Side-chain replacements in a minibinder against Paenibacillus GreA

The target is transcription elongation factor GreA from Paenibacillus, possibly just one domain of it.

Target sequence: MSHSPLDSARMQLIHQLVYFDEERFHILDNYFANERTKKIGEQFVEDYTRTLESIIANFEEESLHSVALIGSRVQTLDEGFEDSYTIVFPHQADPDRNQISFLAPFGFQLLLASQDESRTIETPIGSSNVQVRQVKYVNMGEPYDKPRL

Starting binder, a 70-residue minibinder: MTEEQKSIIKEAYFEIKKLGDKKEAVEYMKKLDKLTLILLKDYIKGMIDFIDGNSKYWKEILEEIDKLIK

The two are predicted to dock like this:
């Protein structure tokens, strides 16, 4: 039986839940190591996995595209400048193709944004108000770089 | 940094990104004054980290800015 794009997307989100369950402490210890960032990392894992569970449980195409996930393409508007980024796991990162890691500061700040939401993004030259114009899951959210059974 | 400087630097960054070609980017950057190039260099360095950048393109752009600044 072939998988539809939606079936493949749902499977990737399930794999992400497993990934965060298995890698929670590694992620926190390596990327959110000090007291201030540790609280941010813990809150992110809670909010993101709760969102994944909700989308997986009530899986519909509208829910899948409702917020920026790891594997989503996000179209942005920053003071008249439009761009498009795909948020991915680190092994898929390729800045020259606008594939940014969810652990990169920009990618991290875009997670869970909804269409038409404006966010204050902390950039190297200060805060910027970035509007999220479109969110679409594009099946780039597989956490493992090799197949798992 | 003034708001005007931030706007000029952002415009330059997005134009260079849109060009996506080193030779065209160099021709664009030749039109910028040295202060703008210095600020743009610092901005690009920060953006590489901000995007988690192992970007070949932006590293090449930084090398070209260094040539233009000296």
């Amino acid at each position: 039986m072939s998988h539809s794009p939606l079936d493949s997307a749902r499977m990737q989100l399930i794999h992400q839940l497993v990934y965060f369950d298995e890698e929670r402490f590694h992620i926190l210890d390596n990327y959110f190591a000090n007291e201030r960032t540790k609280k941010i990392g813990e809150q992110f894992v809670e909010d993101y996995t709760r969102t994944l569970e909700s989308i997986i449980a009530n899986f519909e195409e509208e829910s899948l595209h409702s917020v920026a996930l790891i594997g989503s393409r996000v179209q942005t508007l920053d003071e008249g400048f439009e761009d498009s980024y795909t948020i991915v796991f680190p092994h898929q990162a390729d800045p020259d193709r606008n594939q940014i890691s969810f652990l990169a500061p920009f990618g991290f700040q875009l997670l869970l944004a909804s269409q038409d939401e404006s966010r204050t993004i902390e950039t190297p030259i200060g805060s910027s108000n970035v509007q999220v114009r479109q969110v679409k899951y594009v099946n780039m959210g597989e956490p493992y770089d090799k197949p798992r059974l | 940094m003034t708001e005007e400087q931030k706007s000029i630097i952002k415009e330059a960054y997005f134009e260079i990104k849109k060009l996506g070609d080193k030779k065209e980017a160099v021709e664009y950057m030749k039109k910028l004054d040295k202060l703008t190039l210095i600020l743009l260099k610092d901005y690009i360095k920060g953006m590489i980290d901000f995007i988690d950048g192992n970007s070949k393109y932006w590293k090449e752009i930084l090398e070209e800015i260094d040539k233009l600044i000296k």

All structures and binding effects here are computed estimates, and none has been tested experimentally.

Step 1. When alanine in place of Gly46 and methionine in place of Ile51 are introduced into the starting binder, predicted binding improves. Both sit in the binder's third helix. Gly46 hardly reaches the target's Pro124, whereas alanine rests against it, and alanine also generally favors a helix. Ile51 contacts only the target's Ile100, while the longer, flexible methionine adds Tyr85 and Phe106. The extra nonpolar contact plausibly outweighs the binder's Ser55 losing its packing against the target's Pro95, though the two replacements cannot be credited separately. This design becomes the baseline.

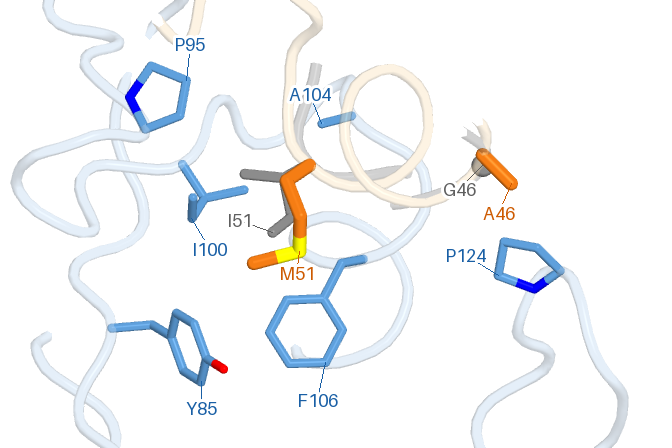
Methionine in place of Ile51 and alanine in place of Gly46 near the target's Tyr85, Ile100, Phe106 and Pro124, with old side chains gray, new ones orange and target residues blue. Only one of the repeated predictions is pictured each time, with dashes for its possible hydrogen bonds; the text counts only contacts that most of the models share.

Step 2. With leucine in place of Phe14 and tyrosine in place of Met51, affinity is predicted to be far lower than the baseline's. Phe14, in the binder's first helix, normally lies against the target's Phe81, and Met51 against Tyr85, Ile100 and Phe106. The variant has no reliably modeled position on the target, so its contacts cannot be read. Losing one ring while forcing another into methionine's space may be too disruptive. The baseline stays.

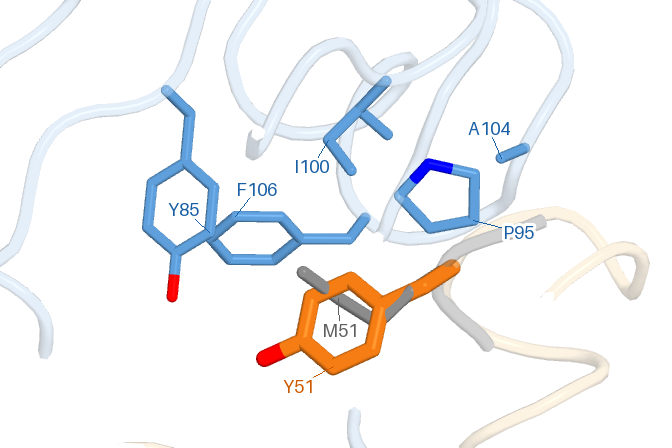
Tyrosine in place of Met51, with the target's Tyr85, Ile100 and Phe106.

Step 3. Computed against the baseline, methionine in place of Glu11 with tryptophan in place of Phe50 is strongly negative for binding. Position 11, in the first helix, touches the target's Phe81 either way. Phe50, in the third helix, nestles among the target's Pro105, Phe106, Glu122, Thr123 and Pro124, and its backbone hydrogen-bonds to that of Phe106. Tryptophan keeps the packing but trades this bond for one to the backbone of Glu122. The binder's Lys6 and Lys10 also lose hold of the target's Ile125, suggesting that the larger ring disturbs the fit. Neither replacement is kept.

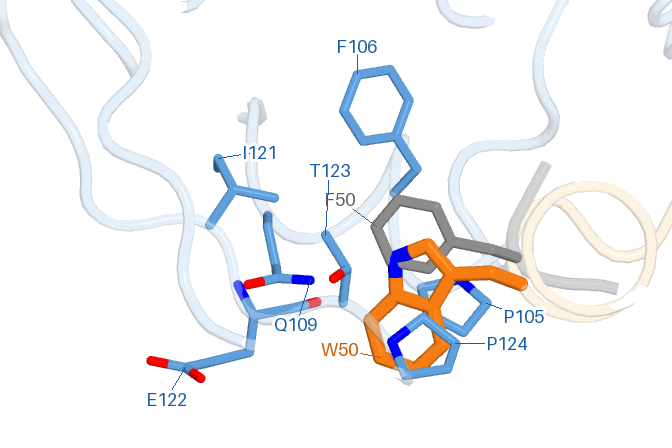
Tryptophan in place of Phe50, with the target's Pro105, Phe106 and Glu122 to Pro124.

Step 4. A first look at glycine in place of Asp52 with isoleucine in place of Asn54 suggests that they help predicted binding. Both lie in the loop after the binder's third helix and only graze the target, before and after: position 52 near Ala104, position 54 near Pro95. Elsewhere, the binder's Lys10, Phe14 and Phe50 gain packing on the target's Glu79, Asp78 and Ile121, respectively. Phe50 leaves Glu122, and two hydrogen bonds to the target's Asp96 disappear. The local contacts do not explain the gain, although a more pliable loop might let the helices settle better. Both replacements join the baseline.

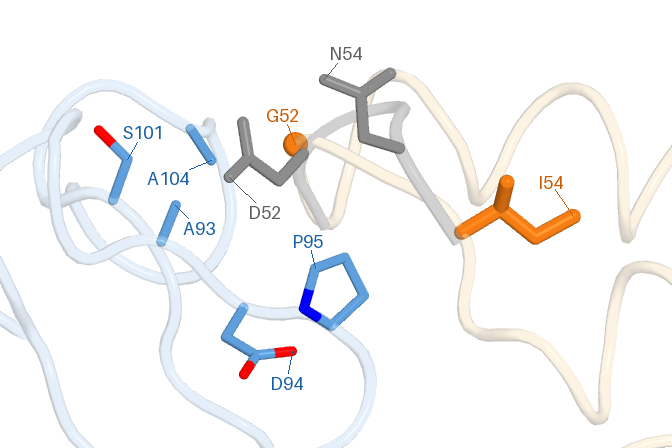
Glycine in place of Asp52 and isoleucine in place of Asn54, with the target's Ala93, Pro95, Ser101 and Ala104.

Step 5. In terms of predicted binding, tryptophan in place of Phe50 with arginine in place of Ser55 is a long way behind the baseline. Tryptophan retains every contact of Phe50 and adds packing and a hydrogen bond at the target's Glu122. In the binder's loop, Ser55 leans on the target's Pro95 and Asp96, while arginine gives up Asp96 and hydrogen-bonds to Asn98 and the Pro95 backbone. The binder's Lys10 loses its salt bridge to the target's Asp78. The new hydrogen bonds apparently do not make a better fit, and the pair is dropped.

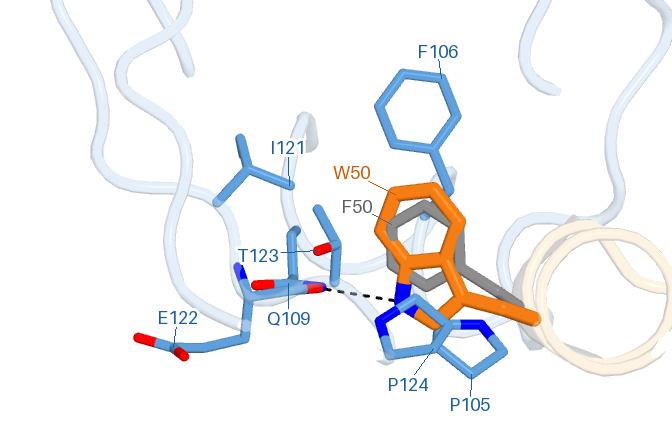
Tryptophan in place of Phe50, with the target's Pro105, Phe106 and Ile121 to Pro124.

Step 6. The predicted verdict on lysine in place of Ile48, alanine in place of Phe50 and asparagine in place of Lys70 is much worse binding. Positions 48, in the third helix, and 70, at the binder's end, make no lasting target contact in either form. Alanine keeps the backbone bond to the target's Phe106 but loses all the ring's packing. That emptied hydrophobic site is the likeliest cause, though lysine at 48 could also unsettle the binder's fold. The baseline is unchanged.

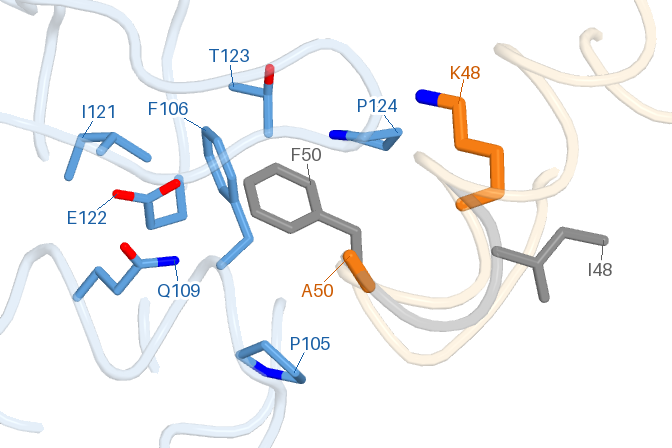
Alanine in place of Phe50 and lysine in place of Ile48, with the target's Pro105, Phe106 and Ile121 to Pro124.

Step 7. When tryptophan in place of Phe50 and threonine in place of Ser55 enter the baseline, modeled binding weakens sharply. Threonine touches the target's Pro95 and Asp96 just as serine does, and tryptophan again adds a hydrogen bond to the target's Glu122 backbone. No lost contact explains the drop. Still, tryptophan has now fared badly with three different partners, which suggests it is too bulky here. The pair is set aside.

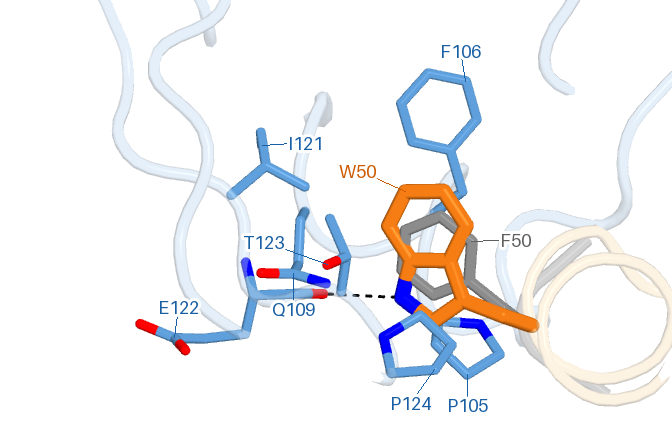
Tryptophan in place of Phe50, beside the target's Pro105, Phe106, Glu122 and Pro124.

Step 8. The variant with tryptophan in place of Met47, arginine in place of Phe50 and histidine in place of Lys56 appears to have far lower predicted affinity. Met47, in the third helix, touches the target's Pro124, and tryptophan extends this to Phe106 and Thr123. Arginine hydrogen-bonds to the target's Gln109 and Glu122 but gives up packing on Phe106, Ile121, Thr123 and Pro124. Position 56, in the fourth helix, keeps its backbone bond to the target's Asp96. A charged group probably substitutes poorly for the ring in this largely nonpolar site. None of the three is retained.

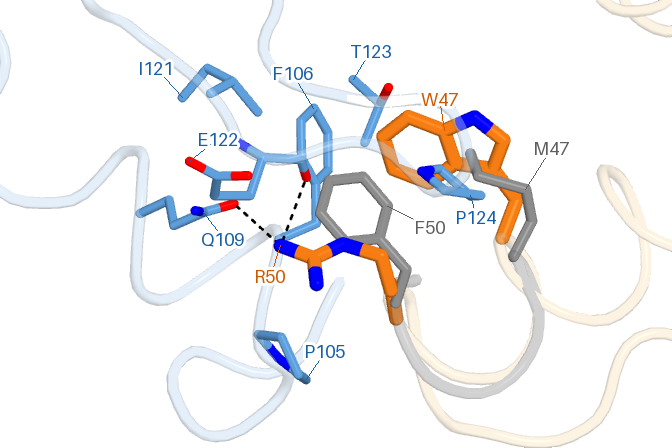
Arginine in place of Phe50 and tryptophan in place of Met47, with the target's Phe106, Gln109, Glu122 and Pro124.

Step 9. Histidine in place of Lys10 with glutamine in place of Phe50 computes as negative for binding relative to the baseline. Lys10, in the first helix, forms salt bridges with the target's Asp78 and Glu79 and a hydrogen bond with Ser128. The shorter, mostly uncharged histidine packs nearby and hydrogen-bonds to Asp78, but makes neither bridge. Glutamine loses the ring's packing on the target's Phe106 and Ile121. Either loss could account for the result, and the baseline stands.

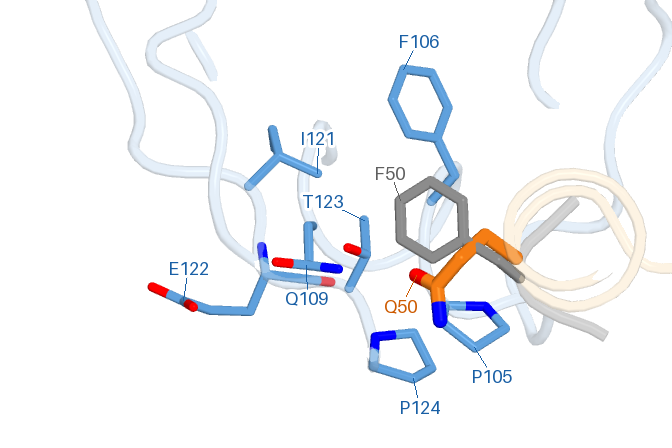
Glutamine in place of Phe50, with the target's Pro105, Phe106, Ile121 and Pro124.

Step 10. At a glance, histidine in place of Tyr43 with glycine in place of Met51 hurts predicted binding. Either ring at position 43, in the third helix, rests on the target's Ile125. Glycine, having no side chain, abandons methionine's packing on the target's Tyr85, Ile100 and Phe106, and may loosen the helix too. That seems the more likely cause. Both replacements are discarded.

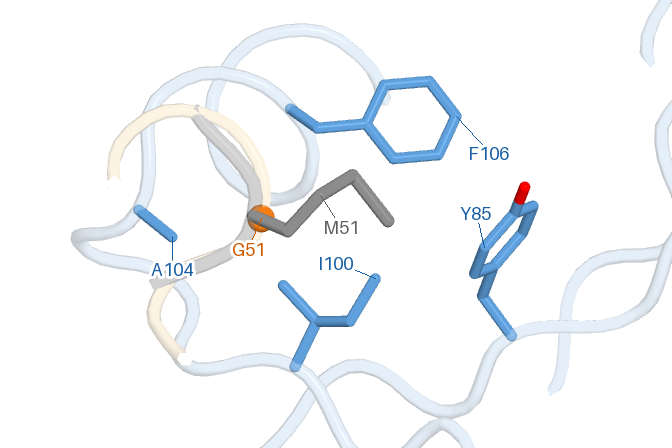
Glycine in place of Met51, with the target's Tyr85, Ile100, Ala104 and Phe106.

Step 11. For modeled binding, leucine in place of Phe14 with valine in place of Ala46 is a setback from the baseline. Phe14 packs against the target's Asp78 and Phe81, which leucine scarcely reaches, so the flat ring seems better suited to this surface. Valine touches the target's Pro124 as alanine does, but its branched side chain is less comfortable in a helix, and the binder's Met51 slips off the target's Ile100. The baseline remains.

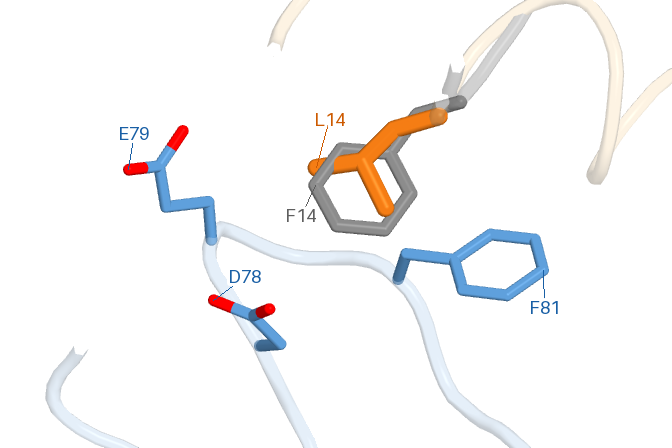
Leucine in place of Phe14, with the target's Asp78, Glu79 and Phe81.

Step 12. For methionine in place of Phe50 and isoleucine in place of Met51, the computed verdict is worse binding. Methionine at 50 keeps most of the ring's contacts but misses the target's Ile121, and the binder's Met47 comes away from the target's Pro124. Isoleucine here reaches the same three target residues as Met51, so the contacts point more toward position 50, where a flexible chain may fill the site less well than a ring. The pair is not adopted.

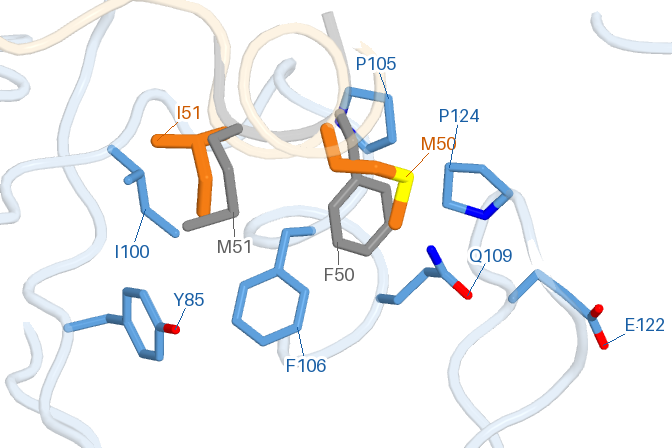
Methionine in place of Phe50 and isoleucine in place of Met51, with the target's Tyr85, Ile100, Phe106 and Pro124.

Step 13. When proline in place of Phe14, glycine in place of Ala46 and asparagine in place of Gly52 are introduced, predicted binding is greatly weakened. Proline still touches the target's Phe81 but not Asp78, glycine all but loses Pro124, and asparagine gains packing on Ala104. The binder shifts on the target, and its Lys10 loses both salt bridges. Proline lacks the backbone hydrogen a helix needs, so distortion of the first helix is a reasonable suspect. The baseline is kept.

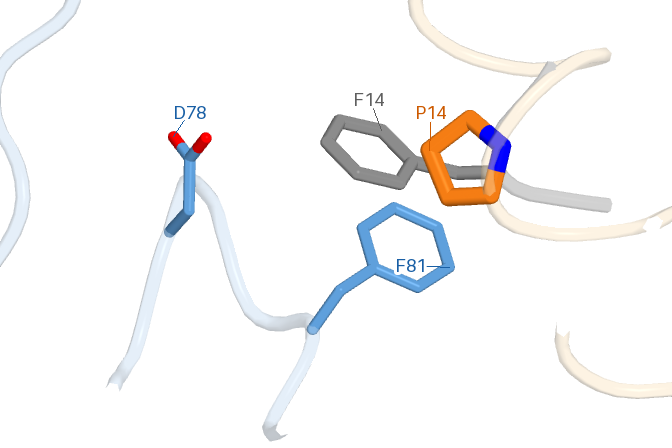
Proline in place of Phe14, with the target's Asp78 and Phe81.

Step 14. With valine in place of Ile16, arginine in place of Lys18 and glutamate in place of Leu35, predicted affinity comes out higher than the baseline's. Positions 16 and 35, in the first and third helices, have no persistent target contact before or after. Lys18 only brushes the target's Phe81, whereas arginine packs against it, as its flat, charged tip often does with aromatic rings. This may explain the gain, which comes despite the binder's Lys10 losing its bridge to the target's Asp78, but effects of the other two on the fold cannot be excluded. All three enter the baseline.

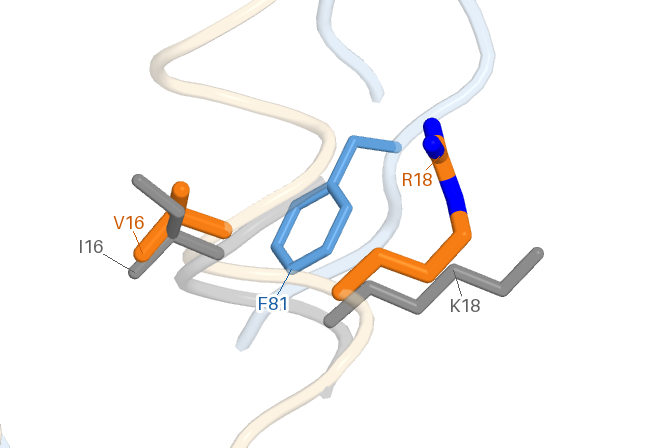
Arginine in place of Lys18 and valine in place of Ile16, with the target's Phe81.

Step 15. Computed against this baseline, glutamate in place of Asp49 with methionine in place of Phe50 is unfavorable for binding. Either acid at position 49, in the third helix, merely skims the target's Pro105. Methionine loses the ring's packing on the target's Pro105 and Ile121, again suggesting an underfilled site, even though the binder's Lys10 regains its bridge to Asp78. Neither replacement is carried forward.

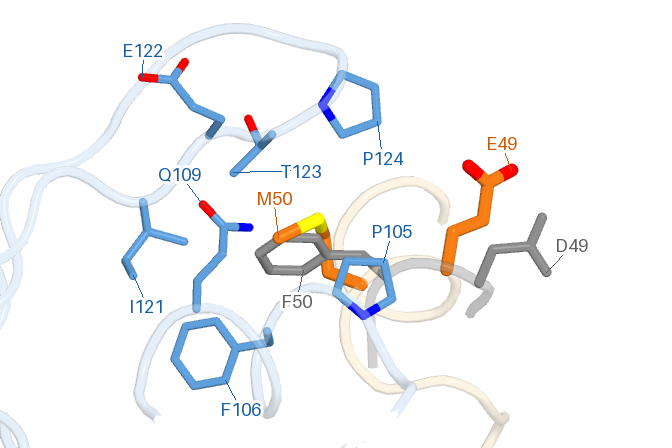
Methionine in place of Phe50 and glutamate in place of Asp49, with the target's Pro105, Phe106, Ile121 and Pro124.

Step 16. On a quick reading, arginine in place of Lys6 with arginine in place of Lys17 hurts predicted binding. Both are in the first helix. At 6, arginine keeps lysine's packing on the target's Ile125 and adds a hydrogen bond to its backbone. At 17, it preserves the salt bridge to the target's Asp83 and the hydrogen bond to Tyr85, but loses packing on Phe81. That loss may matter, though such small changes explain little. Both lysines stay.

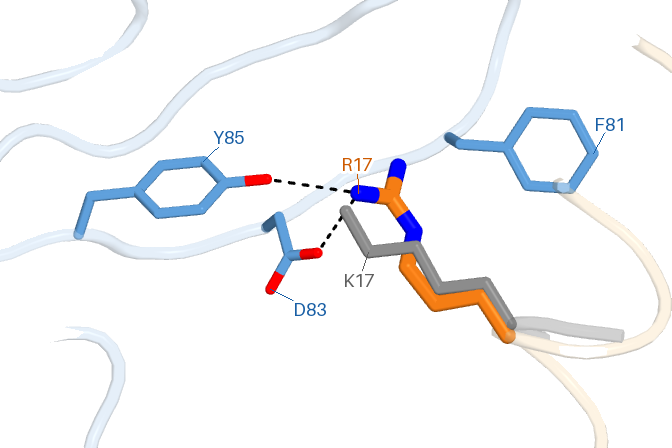
Arginine in place of Lys17, with the target's Phe81, Asp83 and Tyr85.

Step 17. In predicted binding, glutamate in place of Asp49, leucine in place of Phe50 and asparagine in place of Lys59 together fall short of the baseline. Position 49 still only skims the target's Pro105, and 59, in the fourth helix, has no stable target contact either way. Leucine keeps the backbone bond to the target's Phe106 but packs only against Pro105, so hydrophobicity alone seems insufficient. The first helix gains some contacts, but its Lys17 and Arg18 both lose their packing on the target's Phe81. The baseline holds.

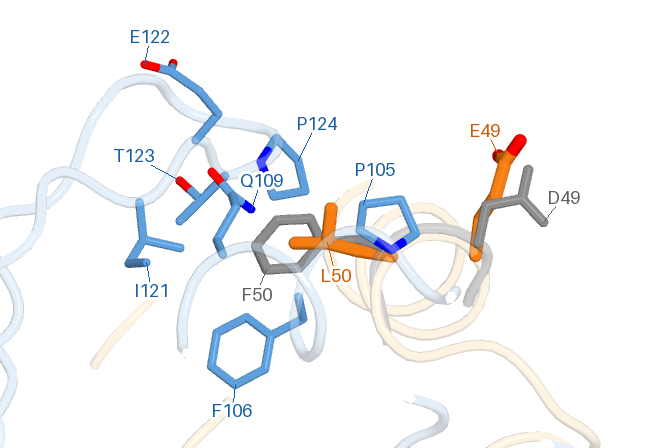
Leucine in place of Phe50 and glutamate in place of Asp49, with the target's Pro105, Phe106 and Ile121 to Pro124.

The best design overall comes from step 14 and carries Val16, Arg18, Glu35, Ala46, Met51, Gly52 and Ile54. It is predicted to bind far better than the starting binder, and its interface is modeled with confidence.

Final sequence: MTEEQKSIIKEAYFEVKRLGDKKEAVEYMKKLDKETLILLKDYIKAMIDFMGGISKYWKEILEEIDKLIK

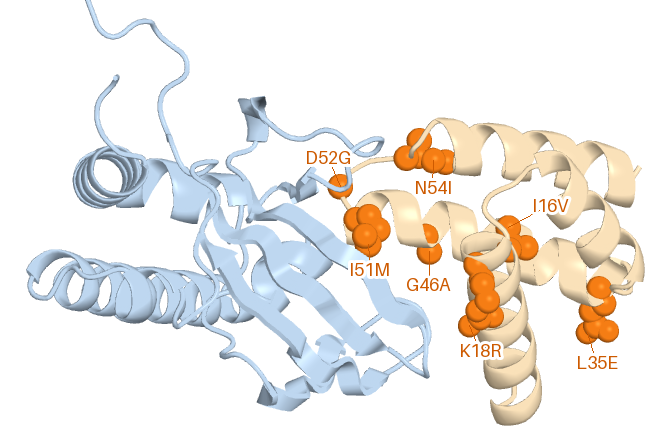
The whole final complex, with the target pale blue, the binder pale orange and side chains that differ from the start as orange spheres.

The predictions favor a third helix that covers the target's nonpolar surface, centered on phenylalanine at binder position 50. Its ring fits among the target's Pro105, Phe106, Ile121, Thr123 and Pro124, with a backbone bond to Phe106. Every variant that replaced it fared worse, although each carried other replacements too. Around it, the preferred design has a small alanine at 46 and methionine at 47 on the target's Pro124, tyrosine at 43 on Ile125, and a flexible, hydrophobic methionine at 51 across Tyr85, Ile100 and Phe106. Just beyond, glycine at 52 and isoleucine at 54 are favored as a pair, while Ser55 and the backbone of Lys56 meet the target's Pro95 and Asp96 loop.

On the first helix, the predictions favor an aromatic ring flanked by positive charges. The binder's Phe14, Lys17 and Arg18 gather around the target's Phe81, its Lys10 and Lys17 pair with the target's Glu79 and Asp83, and its Lys6 rests on Ile125. The models argue against larger, smaller or polar side chains at 50, glycine or tyrosine at 51, and leucine or proline at 14. They also caution against trading a snug nonpolar fit for extra hydrogen bonds.